Interviewer: The target is a glycosyl hydrolase family 43 protein from leotiomyceta.

Target sequence: MNASTGGATPWDTYSYAGQLTNEWSIDGSVLRFNNYGNWLMFSCFHGVQYQSICIQKLSDSYTSLTGSIYVISQPTLAFERNGTPVNEAPTALYFNGKTHVAYAASYCWTPNYCMGLLTWDGTTTPHLASAWSKNNGCVFSSANGNYGPASNGFFQSPDTKETWLVYHATSNSAGACDDSRYTMVQPVTANSNGGPSFGIPAPFSQSFKEPTR

Starting minibinder sequence: GSLFSEEDVAKNVKNLKDVIKVVQEMADETDDEEAKKLIEKFVEKIKKAAESGTPIEVLQRLLDLIDELKDAGLDKEVTDAAMNVYKVVLHMR

Co-folded model of the target and the binder:
Amino acid sequence: MNASTGGATPWDTYSYAGQLTNEWSIDGSVLRFNNYGNWLMFSCFHGVQYQSICIQKLSDSYTSLTGSIYVISQPTLAFERNGTPVNEAPTALYFNGKTHVAYAASYCWTPNYCMGLLTWDGTTTPHLASAWSKNNGCVFSSANGNYGPASNGFFQSPDTKETWLVYHATSNSAGACDDSRYTMVQPVTANSNGGPSFGIPAPFSQSFKEPTR
Amino acid sequence: GSLFSEEDVAKNVKNLKDVIKVVQEMADETDDEEAKKLIEKFVEKIKKAAESGTPIEVLQRLLDLIDELKDAGLDKEVTDAAMNVYKVVLHMR
Repeated sequence: MNASTGGATPWDTYSYAGQLTNEWSIDGSVLRFNNYGNWLMFSCFHGVQYQSICIQKLSDSYTSLTGSIYVISQPTLAFERNGTPVNEAPTALYFNGKTHVAYAASYCWTPNYCMGLLTWDGTTTPHLASAWSKNNGCVFSSANGNYGPASNGFFQSPDTKETWLVYHATSNSAGACDDSRYTMVQPVTANSNGGPSFGIPAPFSQSFKEPTR
Repeated sequence: GSLFSEEDVAKNVKNLKDVIKVVQEMADETDDEEAKKLIEKFVEKIKKAAESGTPIEVLQRLLDLIDELKDAGLDKEVTDAAMNVYKVVLHMR
């Protein structure tokens, strides 16, 4: 059920996220921990110059936020600073017993827009930036005519044995952040350490077997 | 109340050329003569940047303006207005 459609204006998206938090925010998603509760995760400018990734504690009913806003990632590495420094569009990935955050890095009107990855250490309070290690480069980036790929989310196969990446990209080799972006899916595999491996965007001519049942 | 709130900027900026108008309005509305001159310097730079056809050069000129406003120690309200323009342009589609 993924279709590339004309997007809502950035203002519409901003208004929804702003209703949940008391500050500018977009790209809200839920980040869950067994021992640290549930958090709203979002794109933010909380005490920072550049668009970054924040979390704020959700109530158990998911109806309110409590406590402070915490910045867990800023666009400080070279791969995140193309066009203008950006971290945005965070989404949780729970993979082989570990908690990750996939996010979009760099400006979306560049071909360098790509997916970055944060990994929680499994023990440190997750609102501390030090609890997260950041991959030192894109984990999923332009290839095979698919430019500026960024995570839109993940889903599991019906038998729960596979994880699939949902991403959007453009065929415009200069990058584009408009209606030219389309939605694609492809499987996530495990690397030798059990962590997620995303490969590269597959060409349009490639077919994937359906998610396993 | 901000003179150029995020909401007001978003209403008035639908394309890169609208940024020029908004930045000129910031200069027109600013009482501080040093801030006014600085902002007007950047109106021409942003006009040239908008000819590029993508927001990248406009975003870079807006960051340069913000840095110069901060370095000059000028009113936080003016710097916040410039930052609101940067945010709106950043999310332009």

All structures here, and all verdicts on whether binding rises, falls or holds, are computed rather than measured.

The first trial is p.Ile56Ala. Binder Ile56, in helix 4, rests against target Gly83 and Tyr107. What is the expected outcome?

Designer: Binding is probably unchanged. Alanine still reaches both residues, so isoleucine's extra bulk seems dispensable. The starting design remains the parent, the best design so far, on which the next trial builds.

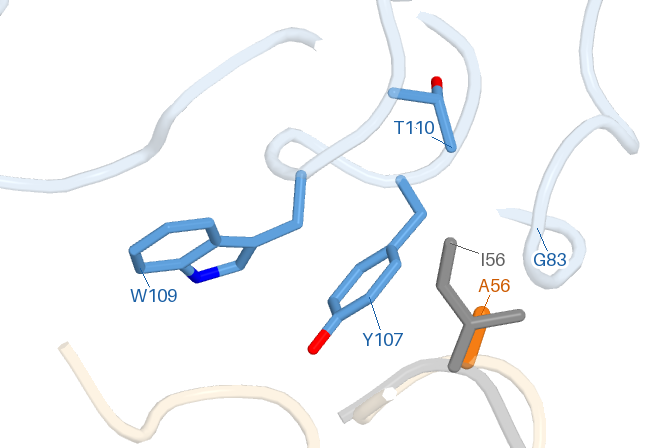
Substitution p.Ile56Ala near target Gly83, Tyr107, Trp109 and Thr110, with the old side chain gray, the new one orange and target residues blue. Here and below, any dashes link polar atoms that lie close in one sampled model; the text goes by what most predictions agree on, which may be fewer bonds.

Interviewer: Binder Met83, in helix 5, lies against target Phe45. Is p.Met83His bad news for binding?

Designer: No, it is predicted to be good news. Histidine keeps the Phe45 contact, reaches target Gln49 and hydrogen bonds to its backbone. A ring that combines packing with a polar bond plausibly suits this loop, though other contacts shift too. This becomes the parent.

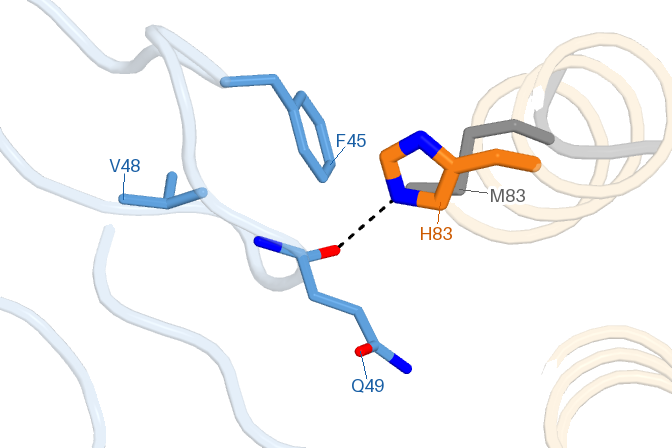
Substitution p.Met83His beside target Phe45, Val48 and Gln49.

Interviewer: In helix 1, binder Glu6 touches target Trp24 and hydrogen bonds to it. Would p.Glu6Val be a step backward?

Designer: The prediction is more like standing still. Valine gives up the hydrogen bond but stays against the tryptophan, suggesting that nonpolar contact is enough here. The parent keeps Glu6.

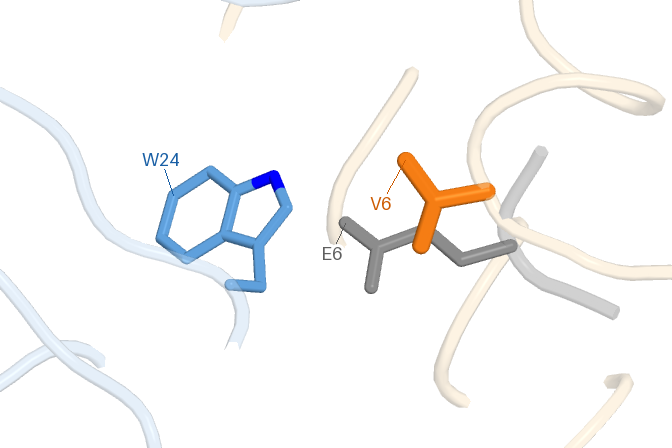
Substitution p.Glu6Val beside target Trp24.

Interviewer: Besides Glu6 on target Trp24 and Ile56 on target Gly83 and Tyr107, the binder has Lys87 on target Phe45 and its terminal Arg93 on target Cys177. How does p.Glu6Val + p.Ile56Asn + p.Lys87Arg + p.Arg93Glu look?

Designer: Poor: predicted binding deteriorates, and the parent stays. Val6 holds Trp24, Asn56 retains only Tyr107, and Arg87 spans Trp24 and Phe45. Glu93 merely grazes target Trp109, Cys177 and Asp178. An acid near that aspartate may be repelled, but the trial does not isolate it.

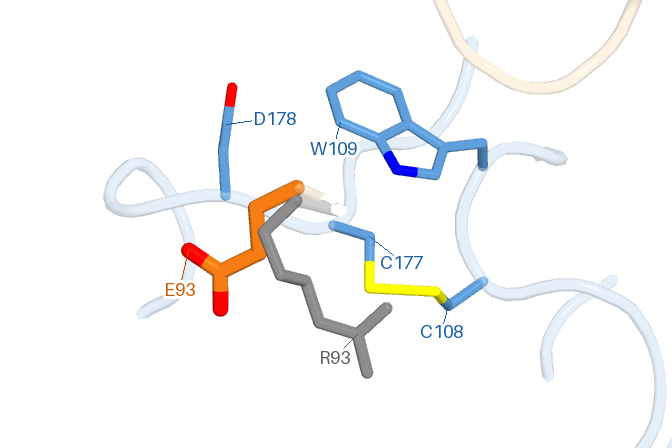
Substitution p.Arg93Glu near target Cys108, Trp109, Cys177 and Asp178.

Interviewer: Binder Val89, in helix 5, only brushes target Tyr107. Relative to the parent, would p.Val89Arg be expected to raise or lower binding?

Designer: Lower it, most likely, and by a lot. No reliable bound arrangement emerges, so it is dropped. The original contact is too slight to explain that; perhaps a long, charged side chain disturbs how this helix sits.

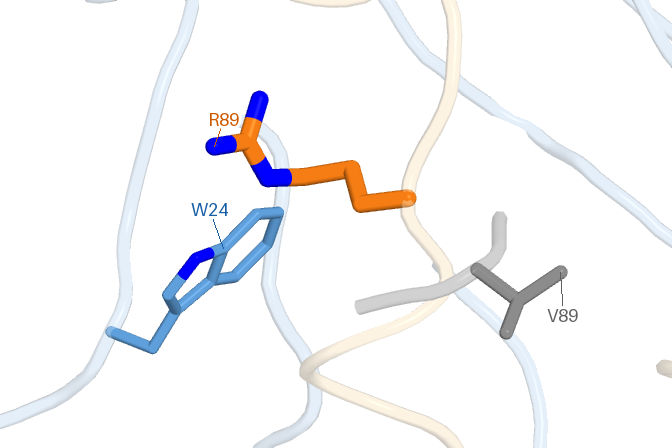
Substitution p.Val89Arg near target Trp24, with the variant overlaid on the parent's pose.

Interviewer: Further along, binder His91 leans on target Trp24 and hydrogen bonds to target Gln51. If I introduce p.His91Phe, does binding go down?

Designer: No, it holds steady in the prediction. Phenylalanine nestles among target Pro10, Trp11, Trp24, Ile26 and Gln51, but cannot form the hydrogen bond, and binder Glu6 loses its bond to Trp24. Broader packing may simply offset the polar losses. His91 stays.

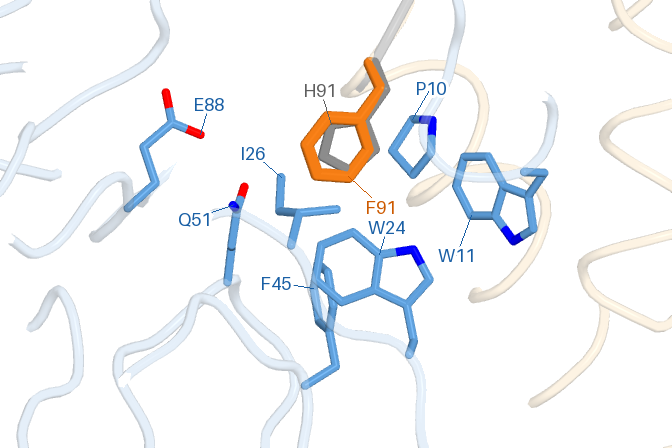
Substitution p.His91Phe among target Pro10, Trp11, Trp24, Ile26, Phe45, Gln51 and Glu88, with the parent overlaid on the new pose.

Interviewer: Binder Lys87, in helix 5, lies along target Phe45. What should we expect from p.Lys87Tyr?

Designer: Probably diminished binding, so lysine is retained. Tyrosine meets target Trp24 and Ile26 instead, and the binder shifts, pulling its Glu6 off Trp24 and its Pro55 off target Tyr107. A rigid ring seems to fit only by displacing the binder, whereas lysine can bend along Phe45.

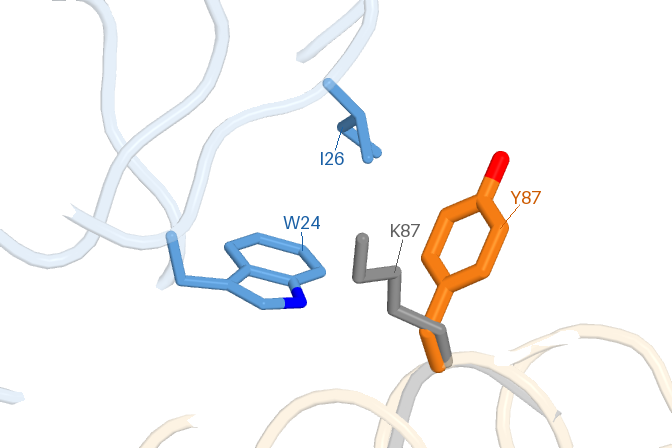
Substitution p.Lys87Tyr beside target Trp24 and Ile26, with the parent overlaid on the new pose.

Interviewer: Next is p.Glu6Lys + p.Leu59Lys + p.Leu63Met + p.Lys87Arg. Binder Leu59 touches target Thr84 and Tyr107, Leu63 touches target Tyr50, and Glu6 and Lys87 sit on Trp24 and Phe45 as before. Is this bad news?

Designer: Yes, the prediction is very bad news, with no dependable placement on the target. Putting a charge where Leu59 covers an aromatic ring could be costly, although any of the substitutions might contribute. None is kept.

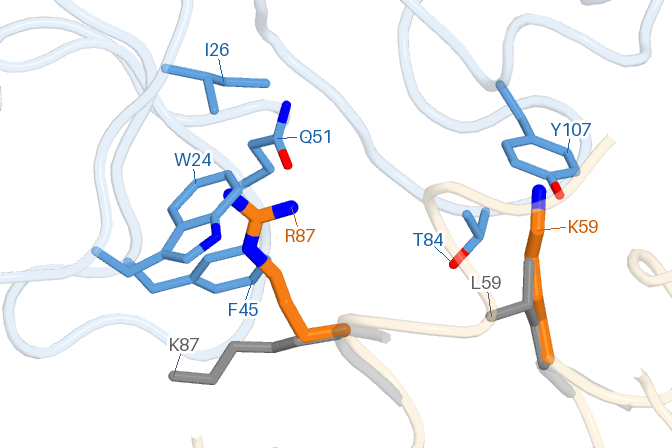
Substitutions p.Lys87Arg and p.Leu59Lys near target Trp24, Ile26, Phe45, Gln51, Thr84 and Tyr107, with the variant overlaid on the parent's pose.

Interviewer: Binder Leu63 contacts target Tyr50, and His83 engages target Phe45 and Gln49. Binder Tyr86 rests on Phe45 and hydrogen bonds to target Thr84, while Leu90 meets target Gln51 and Tyr107. Would p.Leu63Asp + p.His83Tyr + p.Tyr86Arg + p.Leu90Val be a step backward?

Designer: Yes, predicted binding worsens sharply, and the complex cannot be modelled with confidence. Charges replace side chains that lie against aromatic rings, and position 90 gets shorter. Together these probably dismantle the central packing, so the parent stands.

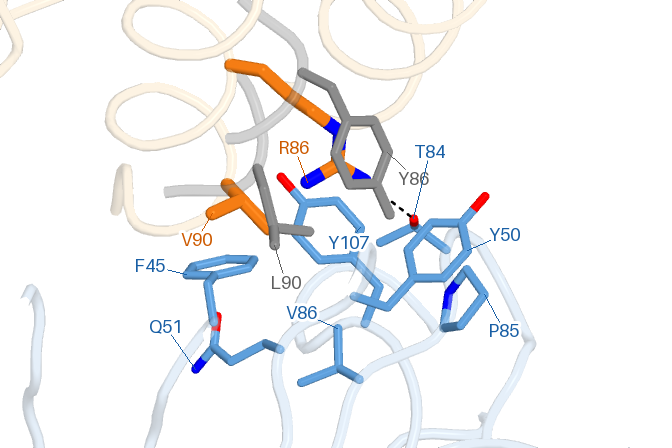
Substitutions p.Leu90Val and p.Tyr86Arg near target Phe45, Tyr50, Gln51, Thr84, Pro85, Val86 and Tyr107.

Interviewer: Binder Pro55, in helix 4, sits against target Tyr107 and Trp109, and Glu6 against Trp24. Binder loop residues Asn15 and Leu74 have no lasting target contact. How does p.Glu6Val + p.Asn15Thr + p.Pro55Arg + p.Leu74Ala look?

Designer: Promising: predicted binding improves, and the whole set enters the parent. Val6 stays on Trp24, Thr15 and Ala74 remain off the interface, and Arg55 contacts both Tyr107 and Trp109. Binder Leu90 gains a backbone hydrogen bond to Tyr107, while binder Met92 loses one to Trp109. Arginine's flat, charged tip often favors aromatic faces, but no single substitution can take the credit.

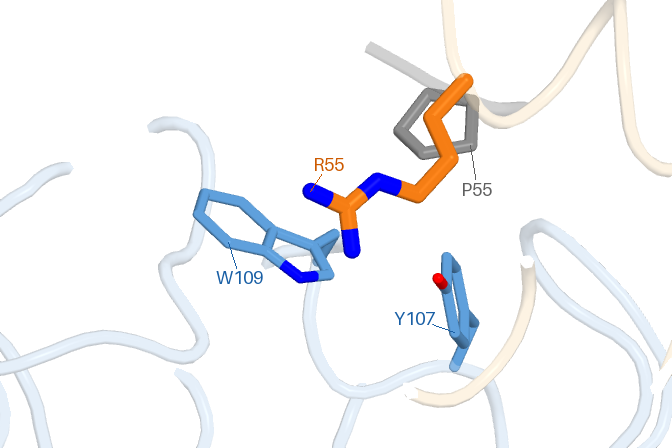
Substitution p.Pro55Arg beside target Tyr107 and Trp109.

Interviewer: Binder Glu33, in helix 3, makes no persistent contact with the target. Would p.Glu33Pro be expected to raise or lower binding?

Designer: Neither; it would likely leave binding unchanged. Pro33 is also clear of the target. Proline often disrupts helices, but this position apparently accommodates it. The parent keeps glutamate.

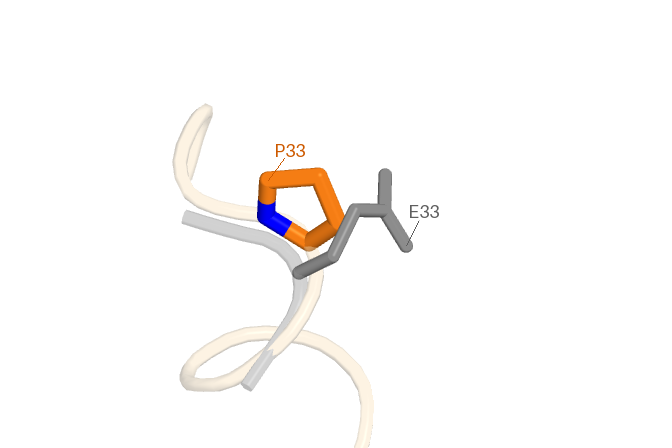
Substitution p.Glu33Pro, with no target residue close enough to draw.

Interviewer: Binder Lys48, also in helix 3, is likewise off the interface. If I introduce p.Lys48Ala, does binding go down?

Designer: No, predicted binding holds steady. Alanine makes no lasting contact either and suits a helix, so presumably little is disturbed. It is not carried forward.

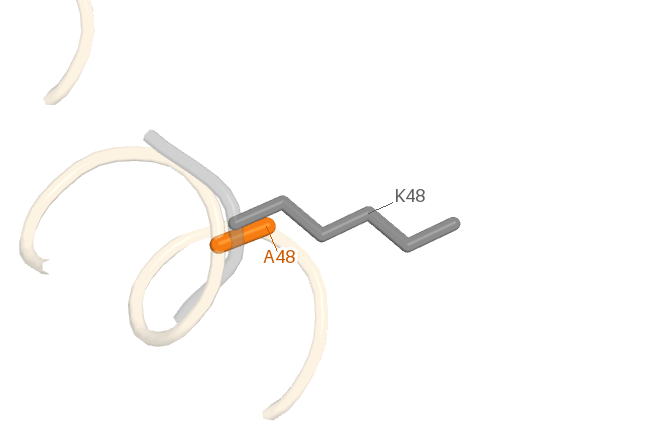
Substitution p.Lys48Ala, with no target residue within drawing range.

Interviewer: Binder Val6 touches target Trp24, while Asp67 and Lys70, in helix 4, hydrogen bond to target Gln49. Binder Leu90 lies against target Gln51 and Tyr107, bonding to the latter through its backbone. What is the expected outcome of p.Val6Tyr + p.Asp67Asn + p.Lys70Ile + p.Leu90Lys?

Designer: Probably greatly diminished binding, with no trustworthy docked structure. Isoleucine's side chain cannot hydrogen bond to Gln49, and lysine brings charge into a leucine's packing site. Either could matter, as could the other substitutions. The parent is unchanged.

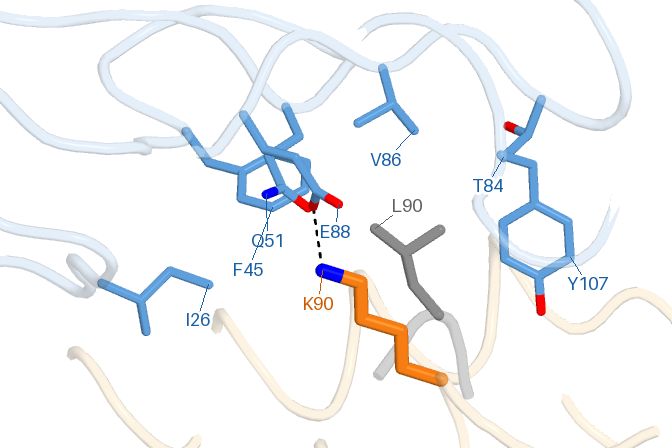
Substitution p.Leu90Lys near target Ile26, Phe45, Gln51, Thr84, Val86, Glu88 and Tyr107.

Interviewer: In the parent, Arg93 forms a salt bridge with target Asp179. Binder Arg55 covers target Tyr107 and Trp109, Lys70 bonds to Gln49, and Lys87 lies on Phe45. Is p.Arg55Gly + p.Lys70Pro + p.Lys87His + p.Arg93Ile bad news?

Designer: Yes, predicted binding falls steeply, and the set is discarded. Gly55 and Pro70 lose steady contact, and Ile93 only skims Trp109, without the salt bridge. His87 moves to target Trp24 and Ile26 as the binder shifts, and binder His83 lets go of Gln49. That echoes Tyr87, suggesting that rings at 87 unsettle the fit, though the other losses may matter as much.

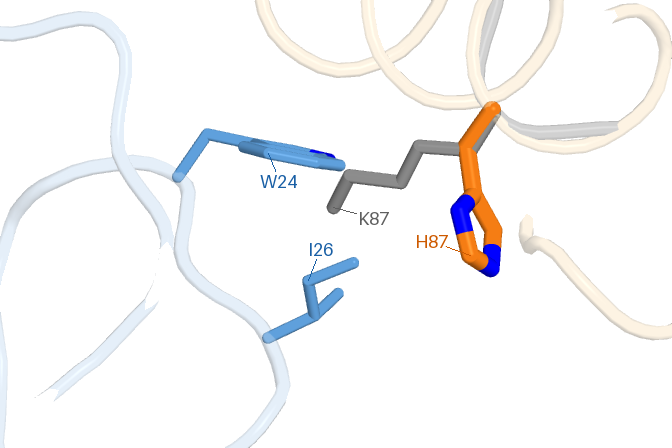
Substitution p.Lys87His beside target Trp24 and Ile26, with the parent overlaid on the new pose.

Interviewer: Now binder Leu90 alone, in its place against target Gln51 and Tyr107. Would p.Leu90Arg be a step backward?

Designer: Yes, a large one in the prediction, so leucine stays. Arginine hydrogen bonds to Gln51, touches target Val86 and Tyr107, and forms a salt bridge with target Glu88. However, the backbone bond to Tyr107 disappears, as do binder Leu63's contact with Gln49 and Arg93's bridge to Asp179. Burying a long, charged group probably costs more than its new bonds repay. The earlier valine and lysine variants also fit a preference for leucine, though neither was tested alone.

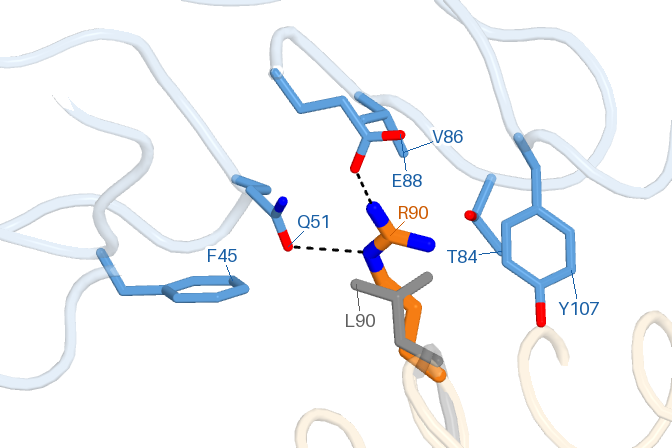
Substitution p.Leu90Arg among target Phe45, Gln51, Thr84, Val86, Glu88 and Tyr107.

Interviewer: Binder Leu3, in the opening loop, has no stable contact with the target. How does p.Leu3Lys look?

Designer: Unremarkable, with predicted binding unchanged. Lysine does not engage the target either, and its charge can presumably face water. The parent keeps Leu3.

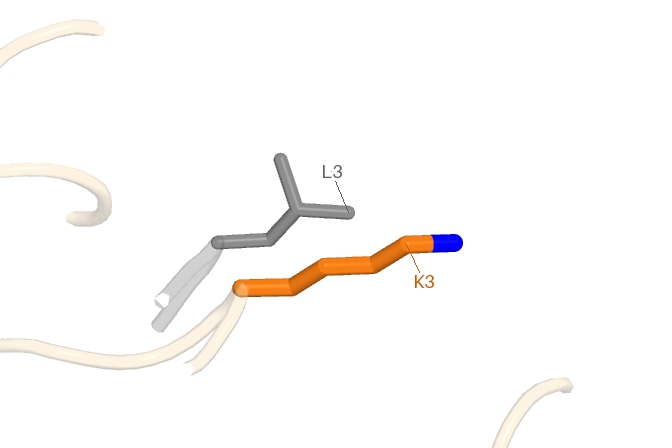
Substitution p.Leu3Lys, with no target residue near enough to show.

Interviewer: Binder Val6 is on target Trp24, Arg55 on Tyr107 and Trp109, and His83 on Phe45 and Gln49, while loop residue Asp31 has no steady contact. Would p.Val6Glu + p.Asp31Gly + p.Arg55Pro + p.His83Met be expected to raise or lower binding?

Designer: Lower it, most likely, so the parent stays. Glu6 regains its hydrogen bond to Trp24, Gly31 remains off the interface, and Pro55 touches both aromatic residues. Met83 scarcely reaches Gln49, and the binder loses Leu90's backbone bond and Arg93's salt bridge. Reversing substitutions from the earlier improvements plausibly explains the decline, though only histidine's benefit was shown in isolation.

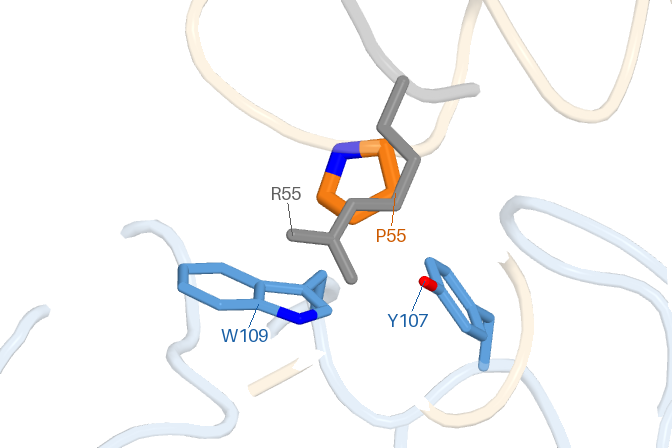
Substitution p.Arg55Pro beside target Tyr107 and Trp109.

Interviewer: Which design comes out best overall?

Designer: The one carrying p.Glu6Val + p.Asn15Thr + p.Pro55Arg + p.Leu74Ala + p.Met83His. It is predicted to bind better than the starting design, through a confidently modelled interface.

Final sequence: GSLFSVEDVAKNVKTLKDVIKVVQEMADETDDEEAKKLIEKFVEKIKKAAESGTRIEVLQRLLDLIDELKDAGADKEVTDAAHNVYKVVLHMR

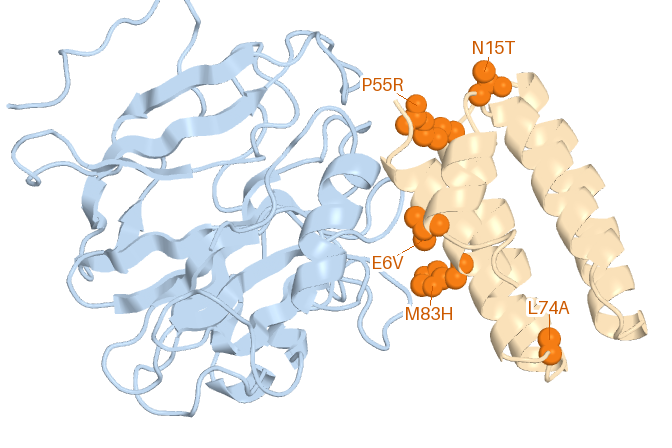
The final complex, with the target pale blue, the binder pale orange and side chains that differ from the start shown as orange spheres.

Interviewer: So what does this target want from a binder?

Designer: The predictions favor helices 4 and 5 lying across the target's aromatic-rich loops. Binder Ile56, Leu59 and Leu90 provide nonpolar contact with target Tyr107, and Leu63 with target Tyr50, although alanine also serves at 56. Binder Arg55 spans target Tyr107 and Trp109, while Tyr86 and a flexible Lys87 cover target Phe45.

Polar contacts complete the fit. Histidine at binder position 83 has the clearest support, bonding to the backbone of target Gln49, a residue that binder Asp67 and Lys70 also engage. Binder Arg93 pairs with target Asp179. Around target Trp24 there is latitude: valine or glutamate at binder position 6, histidine or phenylalanine at 91.

The predictions disfavor arginine at binder positions 89 and 90 and tyrosine at 87. Combinations that put charge at 59, 63 or 86, or remove Arg93, also fare poorly, with individual blame uncertain. Above all, they favor preserving the existing packing over gaining new contacts at its expense.